# Mutating an antibody Fv against the antitoxin HicB

The starting design is an antibody Fv modelled against the bacterial antitoxin HicB. Every complex here is a computed model, and every binding outcome is a prediction, not a measurement.

HicB sequence: MPVDRYTYSVAWTSEANEHVATCLEFPSLSWLGEDEIEALRGIRSLVAETVEDMRANGEAVPAPSSARDSGQRPTE

Starting Fv: VH: QVQLLESGAVLARPGTSVKISCKASGFTFRGPDIHWVKQRPGQGLEWIGGNLASIGIAMYDPKFQGRVTITADTSTSTVFMELSSLRSEDTAVYYCARLRPFYFDYWGQGTLVTVSS VL: DIQMTQSPSSLSASVGDRVTITCKASQDIRNFLSWYQQKPEKAPKSLIYYATNLKDGVPSRFSGSGSGTDYTLTISSLQPEDFATYYCLQPYSTPLTFGGGTKVEIK

Structure prediction before any mutation:
């Protein structure tokens, strides 16, 4: 499942006074949550539904970004 | 099977408001992710804003902020765009279009709004 | 805001010519770019999404390429029905922005 390998981020936003979760491979998708875990669950569920809908619509689903760069370790 | 049907052409005077509609049929995923695109005669395409059904809010290009309101009625699958304080440069065709994750796949037929004194 | 610089603004070509249209983004848009064809008094029609994916029903003479900030639409052998205006769009971040368009005319 590519959803398990997509890159998710959660950050606090003072505008919403909540946590916002995003997905690197789906930049238009976001989810607001009271805490980090709720936000992360929300965005993962939304991305999963979106991938299923894209496949039903015959659209190509993006490859996870991690598959391109998995062999490199970040430098400090 | 997906269709976006816009309301009819409008002739309006400067300083007034217009509200146009876009009725969607043939899809039900999280309600309509409908965005509005402006095209002045002989000019290019310009994004106005869109209804983000996944979080229930609308986003706008800053140059339209304060004059445009995008709303949705999910029970009828209809999206509305209201543009206030009309000026001559608002004369344009206004398209509604469904945003997929990476592109607009279906477009309305366009609504001509003509603003003249 | 991400600016999309599309070039050329117009071109004249003959049936059978190879046509190349470019869009340059003011920052990396990570292949989030789509191409549209518009004929006079008609709504735009999508051709390509995510830089390289051909929409179902679009002829194979259309192709997209590029990455980062530089993207290209190619028509390998121009046909009479291809005379139109072409636009790119970045759906990467709001505000969504179109390129200025490229009008492809008969030579």
């Amino acid at each position: 499942m590519p959803v398990d390998r997509y890159t998710y981020s959660v950050a606090w936003t003072s505008e919403a006074n909540e946590h916002v979760a995003t997905c690197l491979e789906f930049p238009s998708l976001s989810w607001l949550g009271e805490d980090e875990i709720e936000a992360l669950r929300g965005i993962r569920s939304l991305v999963a539904e979106t991938v299923e809908d894209m496949r039903a619509n015959g659209e190509a689903v993006p490859a996870p970004s991690s598959a391109r760069d998995s062999g490199q370790r970040p430098t400090e | 099977q997906v269709q976006l049907l816009e309301s009819g052409a409008v002739l309006a005077r400067p300083g007034t408001s217009v509200k146009i509609s876009c009725k969607a049929s043939g899809f039900t995923f999280r309600g309509p992710d409908i965005h509005w695109v402006k095209q002045r005669p002989g000019q290019g395409l310009e994004w106005i804003g869109g209804n983000l059904a996944s979080i229930g809010i609308a986003m706008y290009d800053p140059k339209f902020q304060g004059r445009v309101t995008i709303t949705a009625d999910t029970s009828t699958s209809t999206v509305f765009m209201e543009l206030s304080s009309l000026r001559s440069e608002d004369t344009a065709v206004y398209y509604c279009a469904r945003l997929r994750p990476f592109y607009f796949d279906y477009w309305g037929q366009g609504t001509l709004v003509t603003v003249s004194s | 805001d991400i600016q999309m610089t599309q070039s050329p603004s117009s071109l004249s070509a003959s049936v059978g010519d190879r046509v190349t249209i470019t869009c340059k983004a003011s920052q990396d848009i990570r292949n989030f770019l789509s191409w549209y064809q518009q004929k006079p008094e008609k709504a735009p029609k999508s051709l390509i999404y995510y830089a390289t994916n051909l929409k179902d029903g679009v002829p194979s003479r259309f192709s997209g390429s590029g990455s980062g900030t530089d993207y290209t639409l190619t028509i390998s052998s121009l046909q009479p029905e291809d005379f139109a205006t072409y636009y790119c769009l970045q759906p990467y971040s709001t505000p969504l922005t179109f390129g200025g368009g490229t009008k492809v005319e008969i030579k």

Numbering is sequential along each chain, not an antibody scheme. Binder residues are labelled VH or VL, and unlabelled residues belong to HicB.

In CDR-H3, VH Arg100 forms salt bridges with Asp53 and Glu59, while VH Pro101 and VH Phe102 rest on Phe26 and Met54. CDR-H1 lies against the helix carrying Leu46 and Glu49. VL touches the loops around Pro27 and Ala60. Each design is built from, and compared with, the best one so far, called the incumbent.

## VH R100T

The VH R100T variant is predicted to perform far worse than the incumbent. The arginine reaches both Asp53 and Glu59, whereas threonine is short and uncharged. No reliable pose emerges, which suggests that these salt bridges help anchor the Fv.

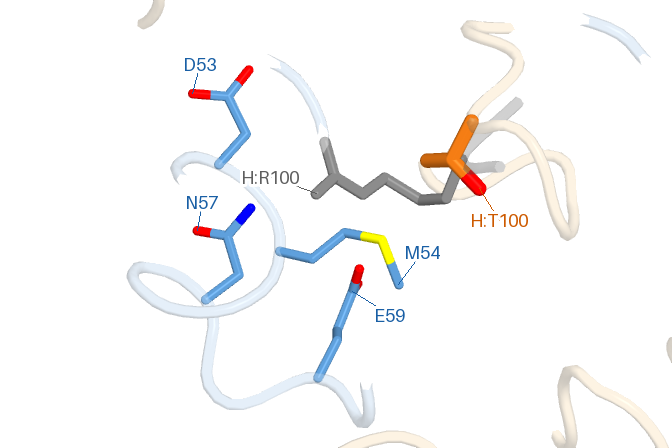
VH R100T near Asp53 and Glu59, with the old side chain gray, the new one orange and target residues blue. Throughout, dashed lines are the polar contacts of just the one model drawn; only those that persist from model to model count as bonds in the text.

## VH Y103I

With VH Y103I, the complex is expected to be less stable. This CDR-H3 tyrosine packs against Glu59 and hydrogen-bonds to it. Isoleucine has no polar group to offer and makes no lasting contact. New packing between VH Ser54 and Trp31 apparently does not compensate.

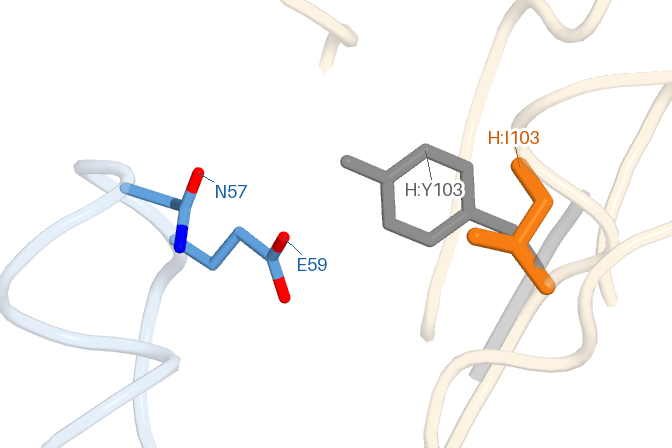
VH Y103I beside Asn57 and Glu59.

## VL Y49L

VL Y49L gives a much weaker predicted binder. Although it is a framework residue, the tyrosine lies on Glu59 and Ala60 and hydrogen-bonds to the Ala60 backbone. Leucine keeps none of this. The pose shifts, with VL Tyr50 leaving Pro62 and VH Ile55 meeting Trp31, so the tyrosine probably helps position VL.

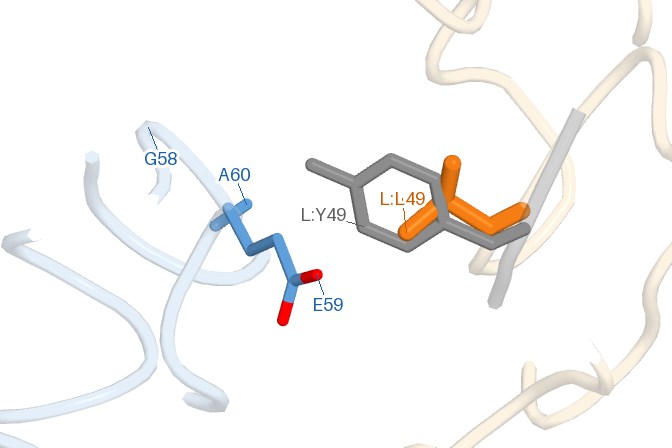
VL Y49L beside Gly58, Glu59 and Ala60.

## VL Y92G

VL Y92G seems to enhance predicted affinity, and this design becomes the incumbent. The CDR-L3 tyrosine packs on Pro27, which glycine only grazes. Elsewhere, VH Ile55 gains packing on Trp31, and VH Asp105 no longer sits close to the similarly charged Glu59. Removing the ring may let the Fv settle more favorably.

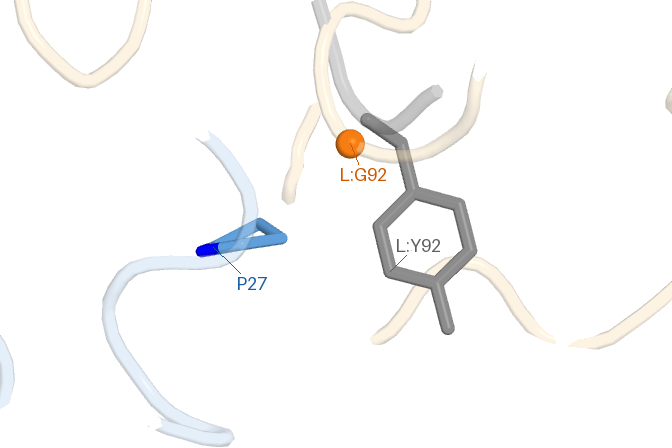
VL Y92G next to Pro27.

## VH I57T + R100H + Y103H + VL G92K

VH I57T + R100H + Y103H + VL G92K is modelled as performing worse than the incumbent. VH His100 hydrogen-bonds to Asp53 and Glu59 but forms no salt bridges. VH His103 keeps the Glu59 hydrogen bond without the packing, and VH Asp105 again approaches Glu59. VH Thr57 and VL Lys92 make little contact. Poorer charge pairing is a plausible cause, though no single mutation can be blamed.

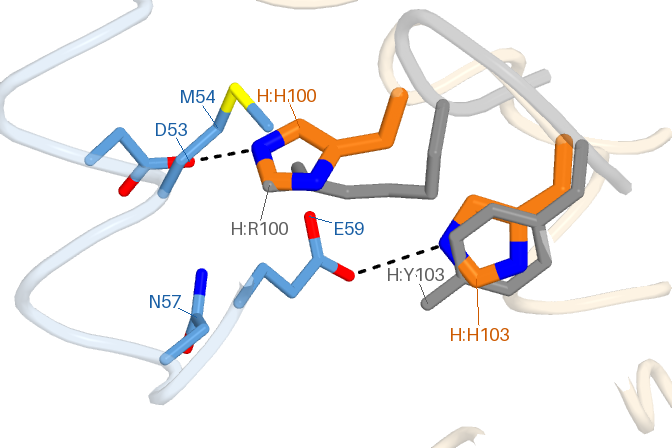
VH R100H and Y103H near Asp53 and Glu59.

## VH L52S + R100N + VL F32T + Y50D

If the Fv acquires VH L52S + R100N + VL F32T + Y50D, the predicted complex is far less stable. The model finds no dependable pose. The mutations remove the arginine that pairs with Asp53 and Glu59, the ring on Glu25 and Pro27, and the tyrosine that contacts Pro62 and Arg68. VH Leu52 only brushes Ser28 beforehand. The individual costs cannot be separated.

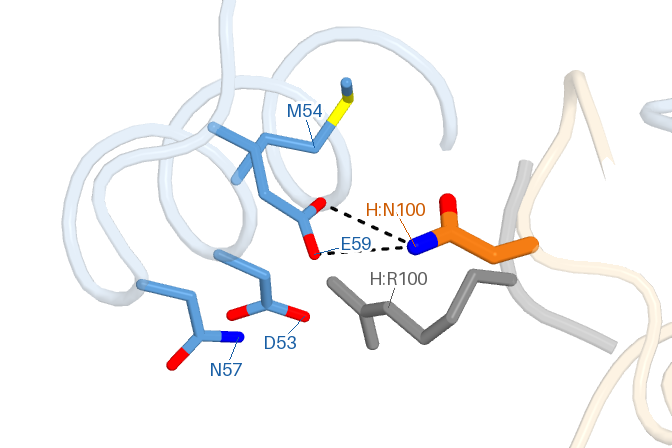
VH R100N near Asp53, Met54 and Glu59.

## VL R30I + F32Y + Y50D + N53W

VL R30I + F32Y + Y50D + N53W is expected to bind much more weakly, and its placement is uncertain. Isoleucine cannot reproduce the hydrogen bond from VL Arg30 to the Leu24 backbone, and aspartate lacks the ring that covers Pro62. The other mutations add a hydroxyl near Glu25 and bulk near Ala60. Any of these could contribute.

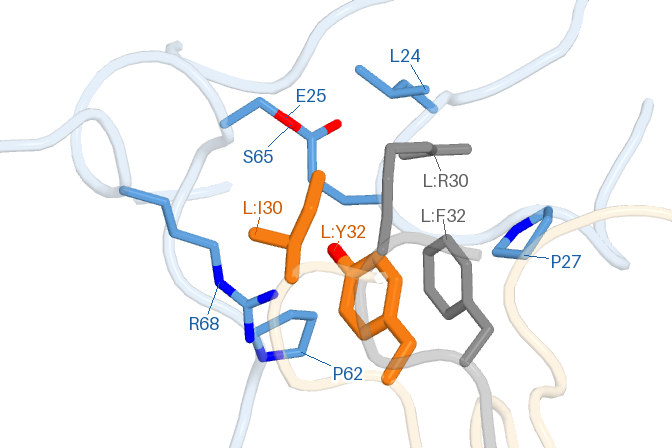
VL F32Y and R30I near Leu24, Glu25 and Pro27.

## VH I57R

VH I57R appears to raise predicted affinity and joins VL Y92G in the incumbent. The CDR-H2 isoleucine scarcely reaches Leu32. Arginine packs against that residue and forms a salt bridge with Glu18. Its long chain and charged tip seem well matched to strands that present a nonpolar residue near an acidic one.

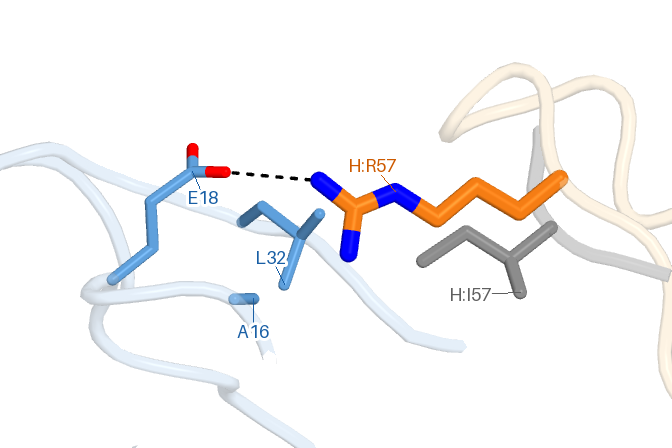
VH I57R with Ala16, Glu18 and Leu32.

## VH P101W

In the model, VH P101W performs far worse than the incumbent. Proline sits on Phe26 and Met54, with a backbone hydrogen bond to Ser28. Tryptophan keeps that bond and Met54 but trades Phe26 for Leu29 and Thr50. VH Tyr103 and VH Arg57 also lose packing. Proline's compact, rigid ring may matter more here than added surface.

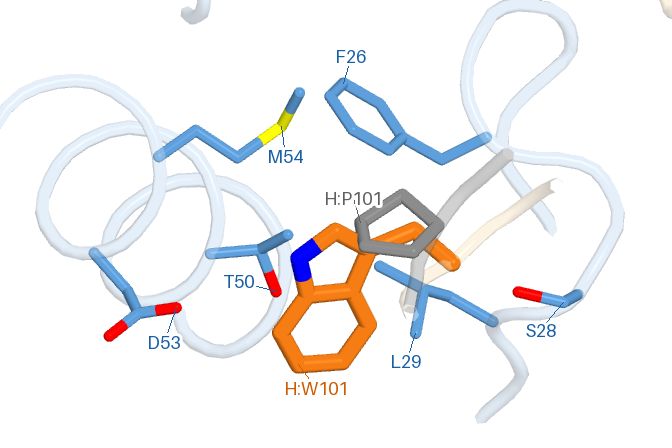
VH P101W among Phe26, Ser28, Leu29, Thr50 and Met54.

## VH F29Y + R100H + F102D + VL T52D

With VH F29Y + R100H + F102D + VL T52D, the computed complex is less stable. VH His100 hydrogen-bonds to Asp53 but misses Glu59. VH Asp102 hydrogen-bonds to Ser28 and stays on Phe26, yet gives up Met54 and Pro62. VH Tyr29 adds packing on Glu49, and VL Asp52 stays clear of HicB. VL Lys55 gains a salt bridge with Glu59, but VH Asp105 also draws near that acid. The CDR-H3 losses probably outweigh the gains.

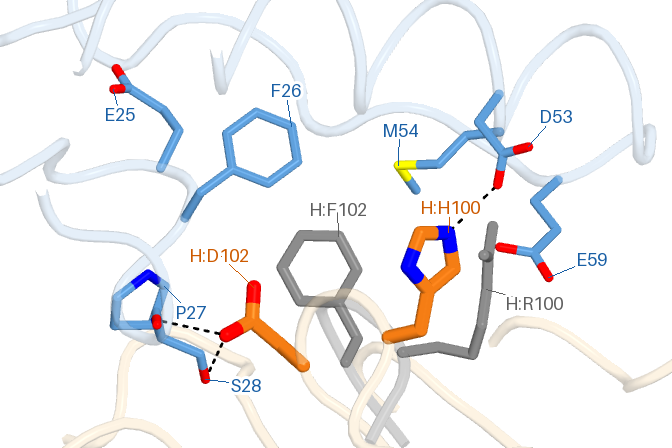
VH F102D and R100H near Phe26, Ser28, Asp53 and Glu59.

## VH R100L

VH R100L is predicted to be much the weaker binder. Leucine forms neither salt bridge and only skims Glu59. VH Arg57 loses Glu18 and Leu32, and VH Pro101 loses Met54. Together with the other substitutions at this position, this suggests that the acidic pair needs a long, positively charged partner.

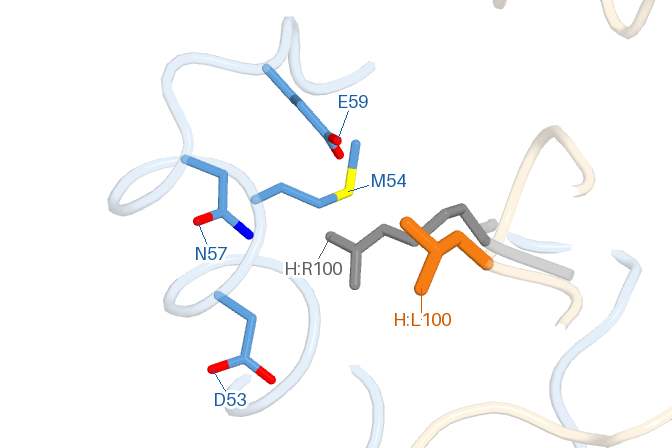
VH R100L near Asp53, Met54 and Glu59.

## VL T52D

VL T52D seems to leave predicted affinity about intact, so the incumbent stays. Neither side chain at this CDR-L2 position makes steady contact with HicB. VH Arg57 loses its packing on Leu32 without evident cost. This mutation is therefore unlikely to explain the decline in the earlier combination that contains it.

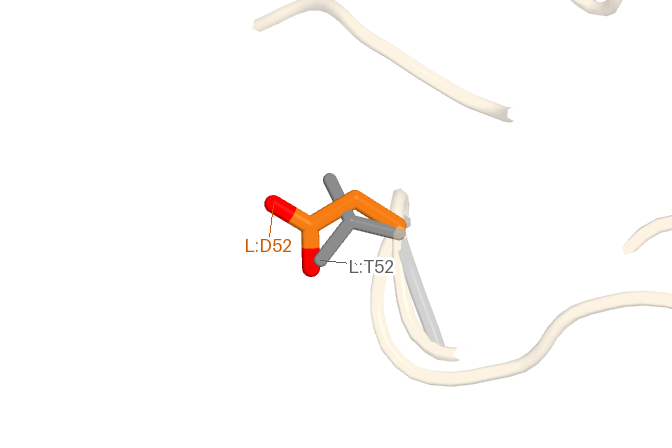
VL T52D, with no target residue close enough to be drawn.

## VH R57M + VL Y49R + Y50K + G92F

VH R57M + VL Y49R + Y50K + G92F is computed to perform far worse than the incumbent. No trustworthy pose is found. Methionine cannot form the Glu18 salt bridge, both tyrosines along the loop from Glu59 to Pro62 are gone, and a ring returns beside Pro27. The added positive charges do not rescue this combination, despite the acidic Glu59 nearby.

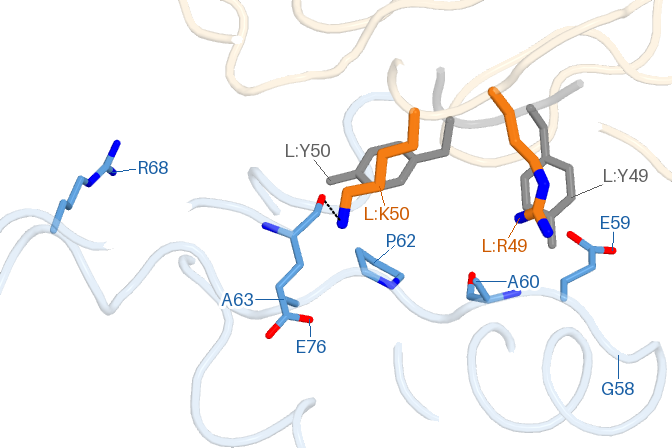
VL Y49R and Y50K near Glu59, Ala60 and Pro62.

## VH P101T

A complex carrying VH P101T is expected to be less stable. Threonine keeps Phe26 and the backbone hydrogen bond to Ser28 but loses Met54, while VH Arg57 loses Glu18 and Leu32. Of the residues tried here, only proline packs on both Phe26 and Met54, and it may also hold the loop in shape.

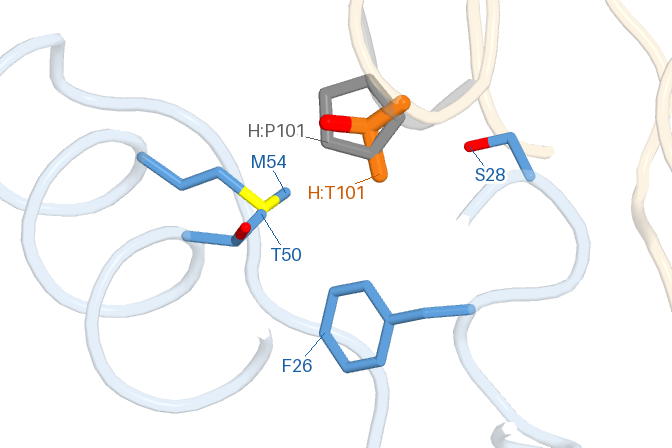
VH P101T with Phe26, Ser28 and Met54.

## VH G31F + P32I + VL N31G + T94W

VH G31F + P32I + VL N31G + T94W is the stronger predicted binder and becomes the incumbent, carrying all four mutations forward. None of the original residues holds a steady contact. Now VH Phe31 packs on Trp31 and Leu46, and VL Trp94 packs on Ser28, although VH Arg57 leaves Leu32. VH Ile32 and VL Gly31 remain out of contact. The new rings are the likeliest source of the gain, but neither is tested alone.

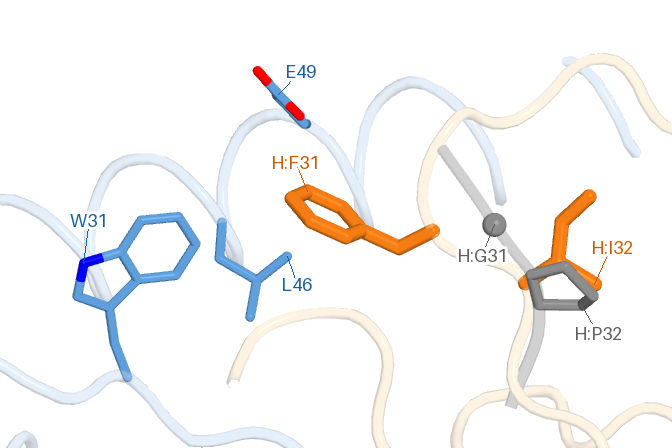
VH G31F and P32I near Trp31, Leu46 and Glu49.

## VH F29W

VH F29W appears to leave predicted affinity about the same and is not kept. Both rings pack on Glu49, Thr50 and Asp53 along the helix, so the larger one finds no new partner.

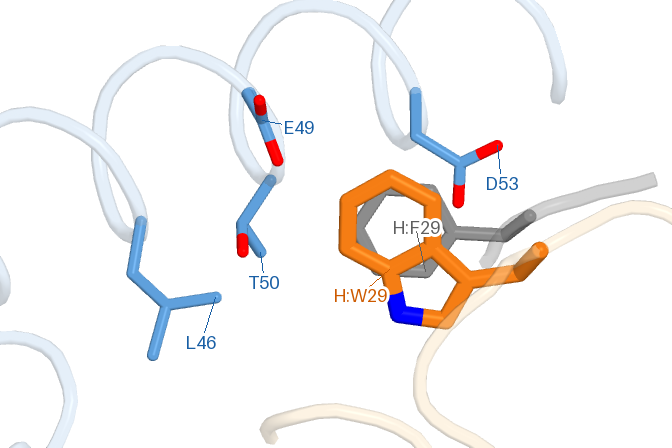
VH F29W against Glu49, Thr50 and Asp53.

## The final design and what HicB favors

The best design carries VH G31F + P32I + I57R + VL N31G + Y92G + T94W. It is predicted to bind far better than the start, with a confidently modelled interface.

Final Fv: VH: QVQLLESGAVLARPGTSVKISCKASGFTFRFIDIHWVKQRPGQGLEWIGGNLASIGRAMYDPKFQGRVTITADTSTSTVFMELSSLRSEDTAVYYCARLRPFYFDYWGQGTLVTVSS VL: DIQMTQSPSSLSASVGDRVTITCKASQDIRGFLSWYQQKPEKAPKSLIYYATNLKDGVPSRFSGSGSGTDYTLTISSLQPEDFATYYCLQPGSWPLTFGGGTKVEIK

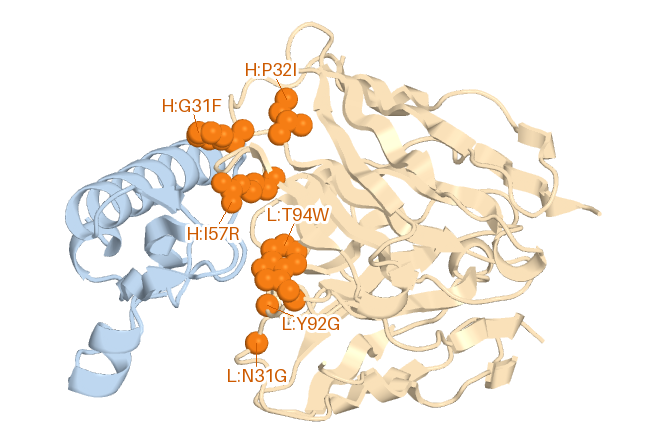
The final complex, with HicB pale blue, the Fv pale orange and side chains that differ from the start as orange spheres.

The predictions favor arginines facing HicB's acidic residues: VH Arg100 for Asp53 and Glu59, and VH Arg57 for Glu18. They favor compact VH Pro101 on Phe26 and Met54, beside aromatic VH Phe102, whose role is inferred only from a combined change. The loop around Glu59 and Ala60 suits tyrosines that both pack and hydrogen-bond, at VH 103 and VL 49.

Around this core, the models prefer glycine to tyrosine at VL 92. Aromatic rings at VH 31 and VL 94 look useful, though the evidence comes from one combination. VH 29 accepts either phenylalanine or tryptophan.

The predictions argue against uncharged residues at VH 100, replacing VH Pro101, and exchanging VH Tyr103 or VL Tyr49 for aliphatic side chains. They also discourage poses that bring VH Asp105 near Glu59, and changing several established VL contacts at once.